The target is a spider cystatin domain-containing protein: MPGATGEVKEPDENIHQITKQVKNEVQSKTGLLFDEFEPVKYRSQLVNGTNYFIKVKLAPTQHLHLKVHKSVHSRVQENFGGDVILSAFQLNKKLDDELEYFQ

The starting binder is a nanobody, numbered sequentially along its chain: QWQLVESGGGLVQAGGSLRLSCTASGFTISSKFPAWYRQTAGNEREWVAFITSDGDGNYAKSVKGRFTISRDNAKNTVYLQMNSLKPEDTAVYYCATLPGNFYPGSSVHWGQGTPVTVSS

Predicted complex (target, then binder):
């Protein structure tokens, strides 16, 4: 099951939370400020944990794709916060660009 | 050796206009995301505008409607047309490029800046 990539789905509460968690890091790395940062689609990939590939709407004609890793976590680490890592992201995406695996 | 060189800054009266240019050498600007930032004394650089590969401009709220970003890929140059300038627009303006793909180790590439002073 490692490396398997799921179908493209609508965001759920987990995806909204993940997207919110990484917004500030995207802004910090780029220096951009986003008024809108809303997930619109995602897919997942089972690895040691889960990679989430998330299409985020920034404007009607502007999107980005996130790669976020959520690790398999112990109960102890769950009590002490975050297990979500922003692995990479791609700027200059459109609504109809394929949400593909990327490194 | 890559380089971004800004030009077109200067002193202008409030209500006036300036056009900034930023020419890239050592790399192709169309493979990157050109952007403009500005910095006032004692403050961090703030984002002003960036342009997508399709030519769509995106702007900070403080400049929306007054500034226009554009690009000429044949000249390897990006522009910032600044209209209806206010004293609050006084800053050093920096051209930058963002990579389209951000991985660990990716960074924004900066020019040296061009000062703009808007007098009342």
């Amino acid at each position: 099951m490692p490396g398997a990539t799921g179908e493209v789905k609508e965001p759920d509460e987990n995806i909204h939370q993940i997207t919110k968690q990484v917004k500030n890091e995207v802004q910090s790395k780029t220096g951009l400020l986003f008024d809108e940062f809303e997930p619109v689609k995602y897919r997942s990939q089972l690895v040691n944990g889960t990679n989430y590939f998330i299409k985020v709407k920034l404007a009607p004609t502007q999107h980005l794709h996130l790669k976020v890793h959520k690790s398999v976590h112990s109960r102890v680490q769950e009590n002490f916060g975050g297990d979500v890592i922003l692995s990479a992201f791609q700027l200059n995406k459109k609504l109809d660009d394929e949400l593909e695996y990327f490194q | 050796q890559w380089q971004l060189v800004e030009s077109g800054g200067g002193l202008v009266q409030a209500g006036g206009s300036l056009r900034l240019s930023c020419t890239a050498s050592g790399f192709t600007i169309s493979s990157k995301f050109p952007a403009w930032y500005r910095q006032t004394a004692g403050n961090e650089r703030e984002w002003v505008a960036f342009i997508t590969s399709d030519g769509d401009g995106n702007y900070a709220k403080s400049v929306k409607g007054r500034f226009t970003i554009s690009r000429d890929n044949a000249k390897n140059t990006v522009y910032l047309q600044m209209n209806s300038l206010k004293p609050e627009d006084t800053a050093v303006y920096y051209c930058a490029t963002l990579p389209g793909n951000f991985y660990p180790g990716s960074s924004v590439h900066w020019g040296q800046g061009t000062p703009v002073t808007v007098s009342s």

All structures and binding effects here are model predictions, so experiments might show something different.

## Step 1: F50Y/G100Q/G105S

In the binder, Phe50 grazes target Gln62, Gly100 forms a backbone hydrogen bond with target Leu91, and Gly105 has no lasting contact. For the F50Y/G100Q/G105S variant, predicted affinity rises relative to the start, and all three edits are kept.

Tyr50 rests against target Leu32 and Gln62 and hydrogen-bonds to the latter. Gln100 keeps the backbone bond and adds packing against target Asn92, while Ser105 stays unengaged. The added hydroxyl at 50 and side chain at 100 are plausible contributors, but their effects cannot be separated.

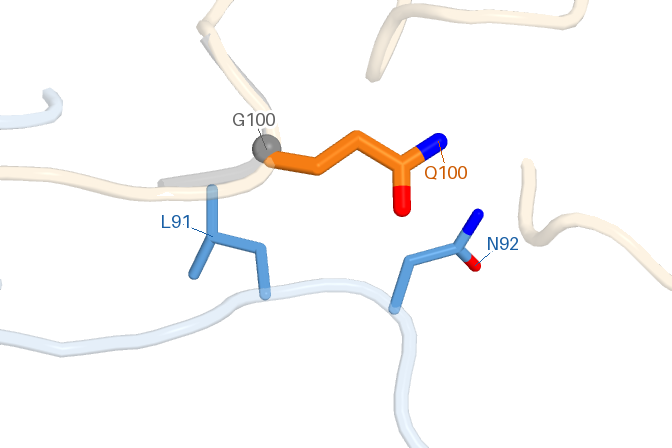
G100Q beside target Leu91 and Asn92, with the old residue gray, the new one orange and the target's residues blue. These views use one predicted model apiece and draw its polar contacts as dashes; the text counts only contacts that most of the models share.

## Step 2: N101Y

Binder Asn101, in CDR3, hydrogen-bonds to target Gln90. If you make N101Y, predicted binding goes down, so Asn101 stays. Tyrosine lies against Gln90 without the hydrogen bond, suggesting that bulk is a poor substitute for a well-placed polar partner.

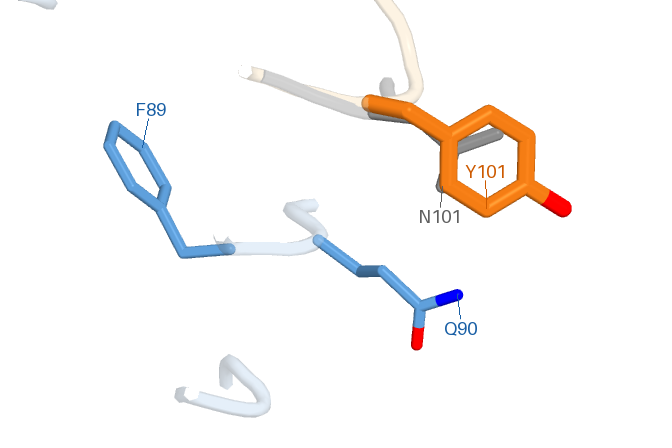
N101Y beside target Phe89 and Gln90.

## Step 3: Y50L/D56Q/F102L

In CDR2, Tyr50 contacts target Leu32 and Gln62, and Asp56 hydrogen-bonds to target Thr61. In CDR3, Phe102 nestles against target Lys29, Thr30, Phe89 and Leu91, pairing backbones with Phe89. The Y50L/D56Q/F102L variant is expected to bind far more weakly than the best design so far and is dropped.

No reliable bound arrangement emerges. Removing two aromatic rings and changing a polar partner may be too disruptive, but no single edit can be blamed.

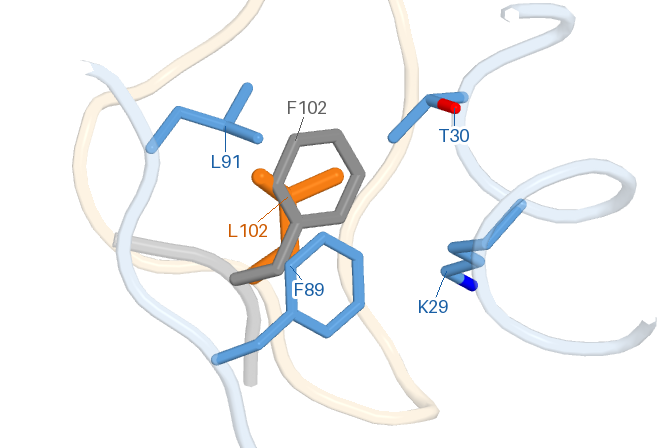
F102L with target Lys29, Thr30, Phe89 and Leu91.

## Step 4: S53L/L98W/P104Y

Binder Ser53 hydrogen-bonds to target Asn92, binder Leu98 touches target Thr30, Leu32 and Leu91, and binder Pro104 brushes target Ser87. With S53L/L98W/P104Y, the modelled result is a much looser binder, and the edits are discarded.

Leu53 trades its hydrogen bonds for packing, and Trp98 loses target Thr30. A new backbone hydrogen bond between Tyr104 and target Lys29 apparently cannot compensate. Tryptophan may also be too bulky for the space leucine fills.

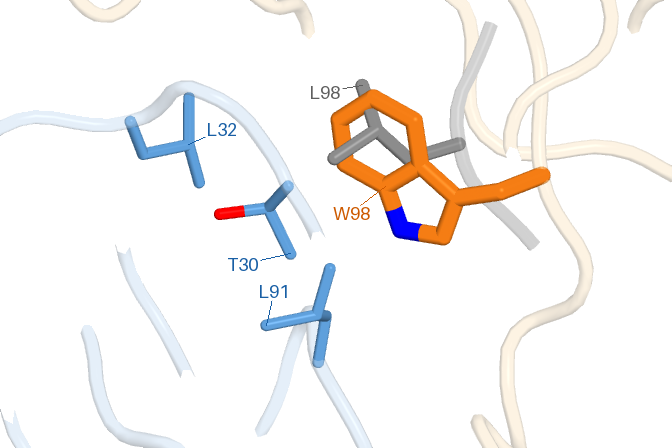
L98W beside target Thr30, Leu32 and Leu91.

## Step 5: D56S/Q100T/F102Y

The binder's Asp56 bonds to target Thr61, its Gln100 touches target Asn92, and its Phe102 covers the patch around target Phe89. For the D56S/Q100T/F102Y variant, computed affinity falls, so none is kept.

Ser56 hardly reaches Thr61, and Thr100 keeps its backbone bond but loses Asn92. Tyr102 preserves phenylalanine's contacts. The shorter reach at 56 and 100 could explain the decline, though the added hydroxyl at 102 might also carry a cost.

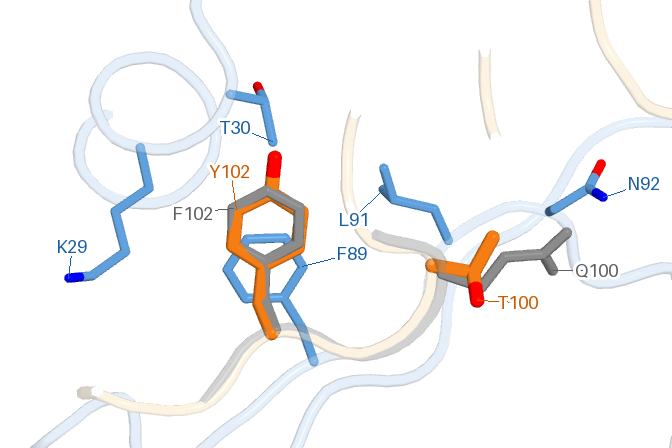
F102Y and Q100T beside target Lys29, Thr30, Phe89, Leu91 and Asn92.

## Step 6: P99A/F102Y/V108A

Within CDR3, Pro99 skims target Leu91, Phe102 occupies its patch, and Val108 leans on target Thr30. If you make P99A/F102Y/V108A, predicted binding drops sharply, and the variant is set aside.

Ala99 and Tyr102 touch what their predecessors did, but Ala108 leaves Thr30 and only grazes target Lys29. Contacts elsewhere are both gained and lost. Reduced packing and a more flexible loop are possible causes.

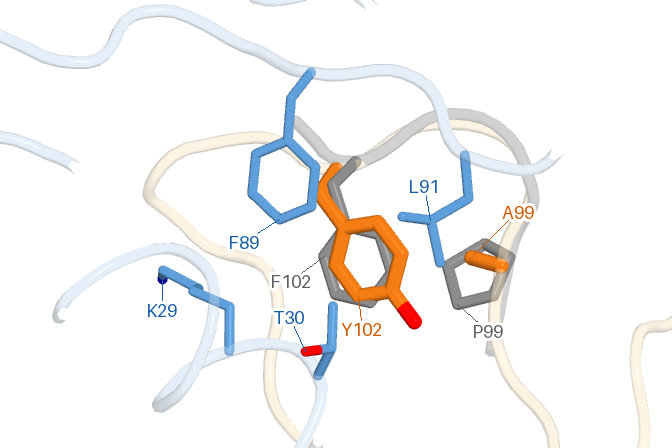
F102Y and P99A beside target Lys29, Thr30, Phe89 and Leu91.

## Step 7: S53G

Ser53, in CDR2, hydrogen-bonds to target Asn92 through both backbone and side chain. The S53G variant is expected to bind on par with the best design so far, which stays unchanged. Glycine retains the backbone bond, so the serine hydroxyl seems to add little.

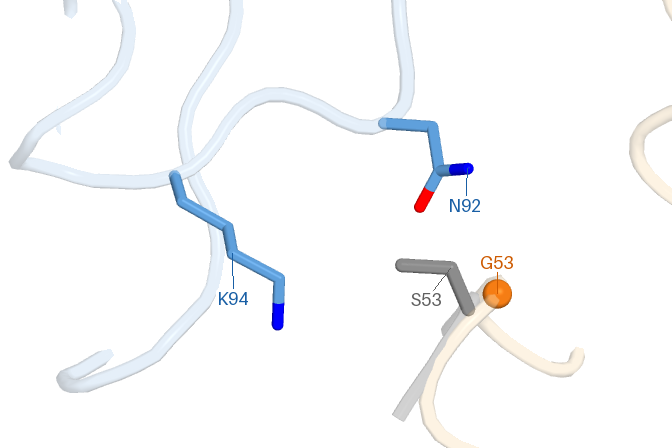
S53G beside target Asn92 and Lys94.

## Step 8: D54K

Asp54, in CDR2, forms a salt bridge with target Lys94. The edit under evaluation is D54K, and it gives a looser predicted binder, so Asp54 remains. The new lysine scarcely meets Lys94, and the likely cost is replacing an attractive pair with two positive charges.

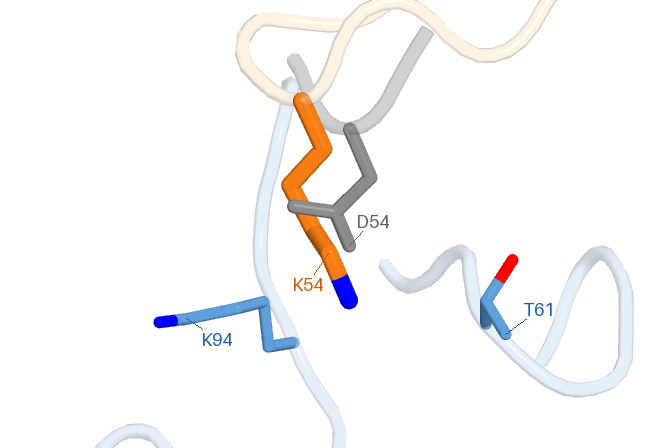
D54K beside target Thr61 and Lys94.

## Step 9: P99V

Binder Pro99 has only glancing contact with target Leu91. For the P99V variant, modelled affinity falls, and proline is retained. Valine touches Leu91 just as lightly, while binder Thr52 loses its packing against target Gln62. Local contacts explain little here, and proline's ring may instead help hold CDR3 in shape.

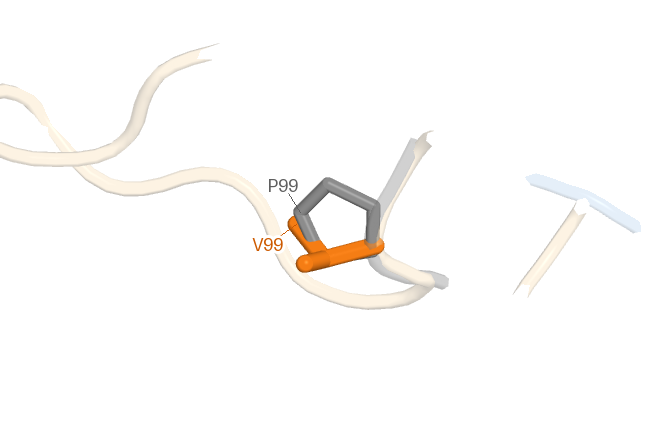
P99V, with no target residue close enough to draw.

## Step 10: S31D/P99G

Ser31, in CDR1, has no stable target partner, and binder Pro99 skims target Leu91. If you make S31D/P99G, computed binding goes down steeply, and neither edit is kept.

Contacts at both positions are unchanged, but binder Ser53 loses its backbone bond to target Asn92. Glycine's flexibility fits the idea that the loop needs proline's restraint, although Asp31 may contribute too.

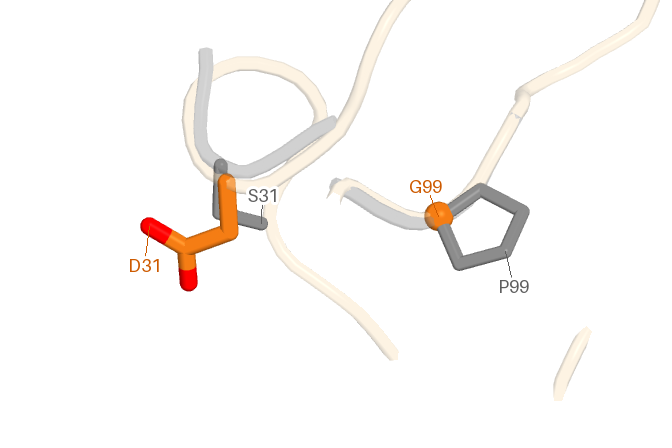
P99G and S31D, with no target residue near enough to show.

## Step 11: D56S/Y103S/P104D

The binder's Asp56 bonds to target Thr61, its Tyr103 lies against target Ala88 and Gln103, and its Pro104 brushes target Ser87. The D56S/Y103S/P104D variant is predicted to show weaker binding and is dropped.

Ser56 disengages, and Ser103 and Asp104 make only faint contacts. The salt bridge to target Lys94 also disappears, along with some packing elsewhere, so the cost probably comes from several places.

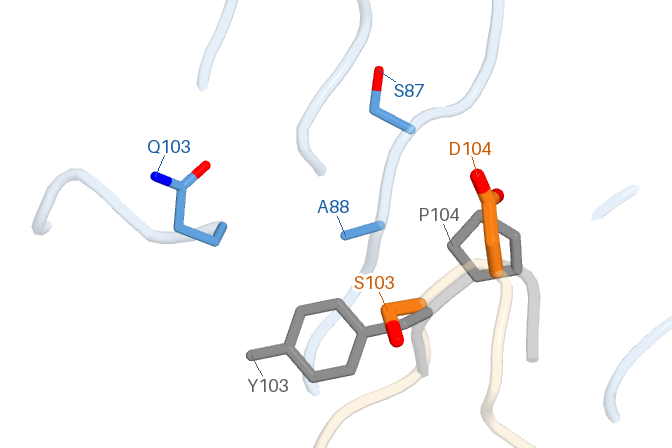
Y103S and P104D beside target Ser87, Ala88 and Gln103.

## Step 12: N101P/F102M

Binder Asn101 bonds to target Gln90, while its neighbour Phe102 covers target Phe89 and pairs with its backbone. With N101P/F102M, the predicted result is a far looser binder, and the pair is rejected.

The variant cannot be placed on the target with confidence. Proline removes a polar side chain and may distort the adjacent backbone pairing, but this step does not separate the edits.

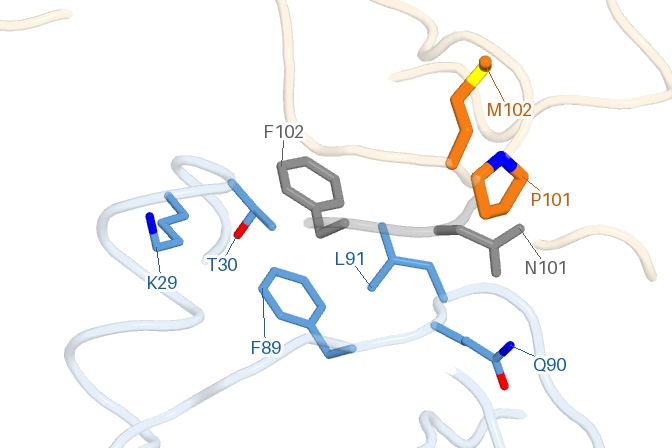
F102M and N101P laid onto the earlier design's pose, beside target Lys29, Thr30, Phe89, Gln90 and Leu91.

## Step 13: G57T/V108I

Gly57, in CDR2, has no persistent contact, and Val108, in CDR3, rests on target Thr30. For the G57T/V108I variant, predicted affinity rises above that of the best design so far, and both edits are carried forward.

Thr57 gains a backbone hydrogen bond to target Gln62, and Ile108 stays on Thr30. Threonine may steady its loop, isoleucine may fill space more fully, or both.

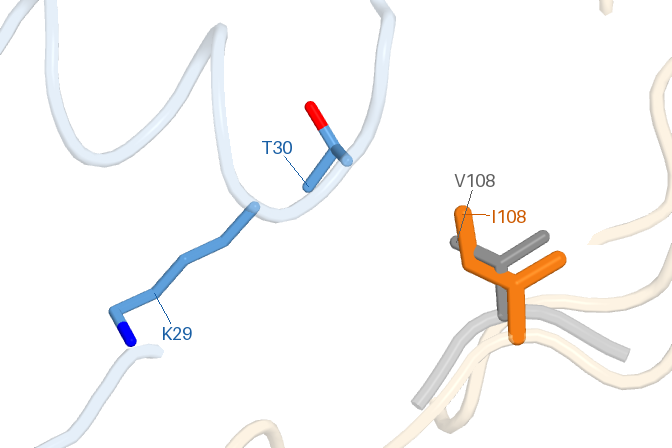
V108I beside target Lys29 and Thr30.

## Step 14: F102Q

Binder Phe102 now touches target Lys29, Thr30 and Phe89. If you make F102Q, modelled binding goes down greatly, so the edit is discarded. Glutamine keeps the backbone bond and contacts target Phe89 and Leu91, but loses Lys29 and Thr30. Its amide is probably costly to bury against this largely nonpolar surface.

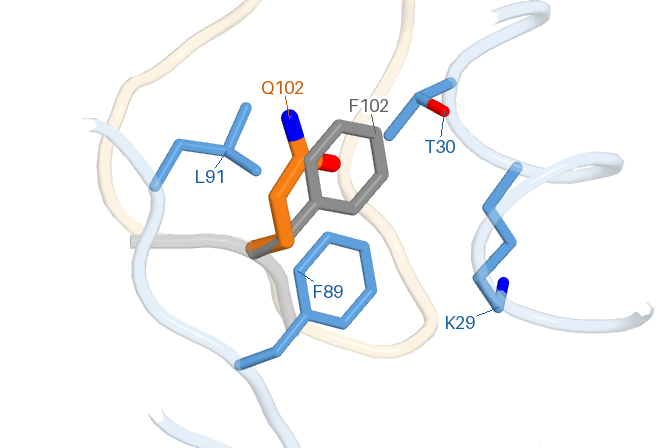
F102Q beside target Lys29, Thr30, Phe89 and Leu91.

## Step 15: F102M

The same binder residue, Phe102, again starts against target Lys29, Thr30 and Phe89. The F102M variant is expected to bind more strongly than the best design so far and replaces it.

Met102 gives up Thr30 but keeps the other contacts, including the backbone bond. Binder Lys32 and Ser53 add contacts with target Asn92, and binder Phe33 reaches target Leu32. A flexible hydrophobic side chain may let the whole interface settle. This also points to proline as the problem in step 12, though the surrounding design differs.

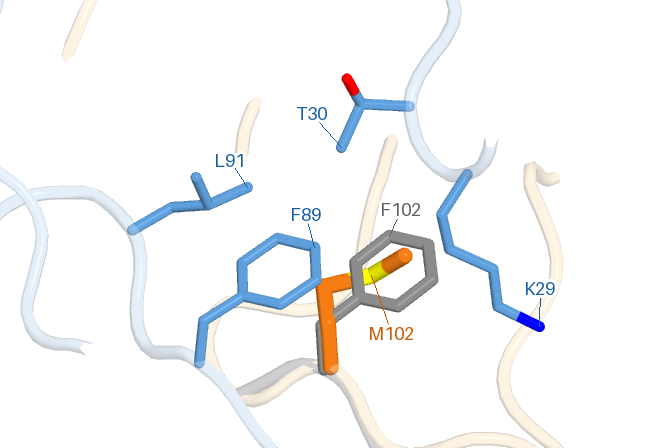
F102M beside target Lys29, Thr30, Phe89 and Leu91.

## Step 16: Y103K

Binder Tyr103 lies against target Ala88 and Gln103 and hydrogen-bonds to the latter's backbone. With Y103K, the binder is predicted to be about as tight as before, and tyrosine stays. Lysine only brushes target Ser87, Ala88 and Gln103, so the contacts do not explain why it is tolerated.

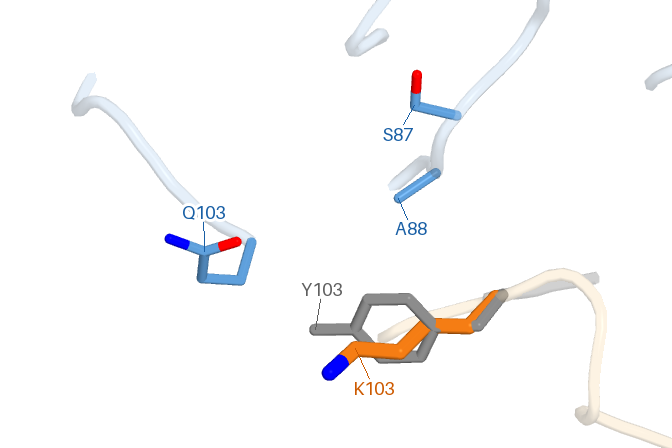
Y103K beside target Ser87, Ala88 and Gln103.

## What the predictions favor

The best design overall carries F50Y/G57T/G100Q/F102M/G105S/V108I and is predicted to bind far better than the start: QWQLVESGGGLVQAGGSLRLSCTASGFTISSKFPAWYRQTAGNEREWVAYITSDGDTNYAKSVKGRFTISRDNAKNTVYLQMNSLKPEDTAVYYCATLPQNMYPSSSIHWGQGTPVTVSS

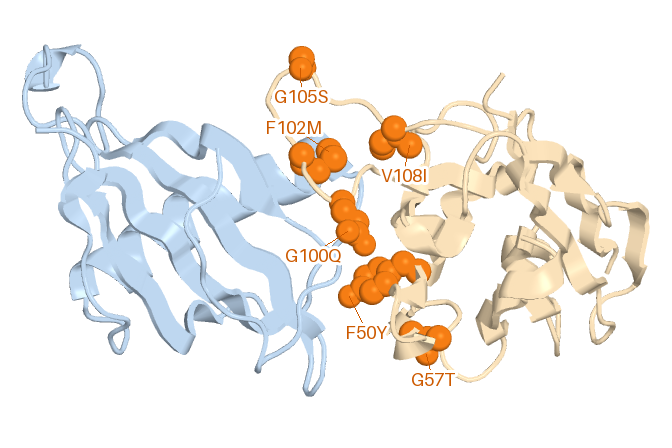
The final complex, with the target pale blue, the binder pale orange and the changed side chains as orange spheres.

The predictions favor a CDR3 whose backbone at 100 and 102 pairs with target Leu91 and Phe89, with Asn101 bonding to target Gln90 between them. Hydrophobic binder side chains, Leu98, Met102 and Ile108, cover the surface between that strand and the target helix at Lys29 and Thr30. At 102, methionine is preferred to phenylalanine, and glutamine is strongly disfavored.

In CDR2, they favor a negative charge at 54 facing target Lys94. Tyr50, Asp56 and the Thr57 backbone supply hydrogen bonds to target Thr61 and Gln62, though none is tested alone. The unedited binder aromatics Phe33, Tyr37 and Trp47 cover the target from Thr30 to Leu33.

Glycine at binder position 53 and lysine at 103 are tolerated without predicted gain. The changes to avoid are reversing the charge at 54, trading the hydrogen bond at 101 for bulk, burying an amide at 102, and replacing Pro99, which appears to matter despite hardly touching the target.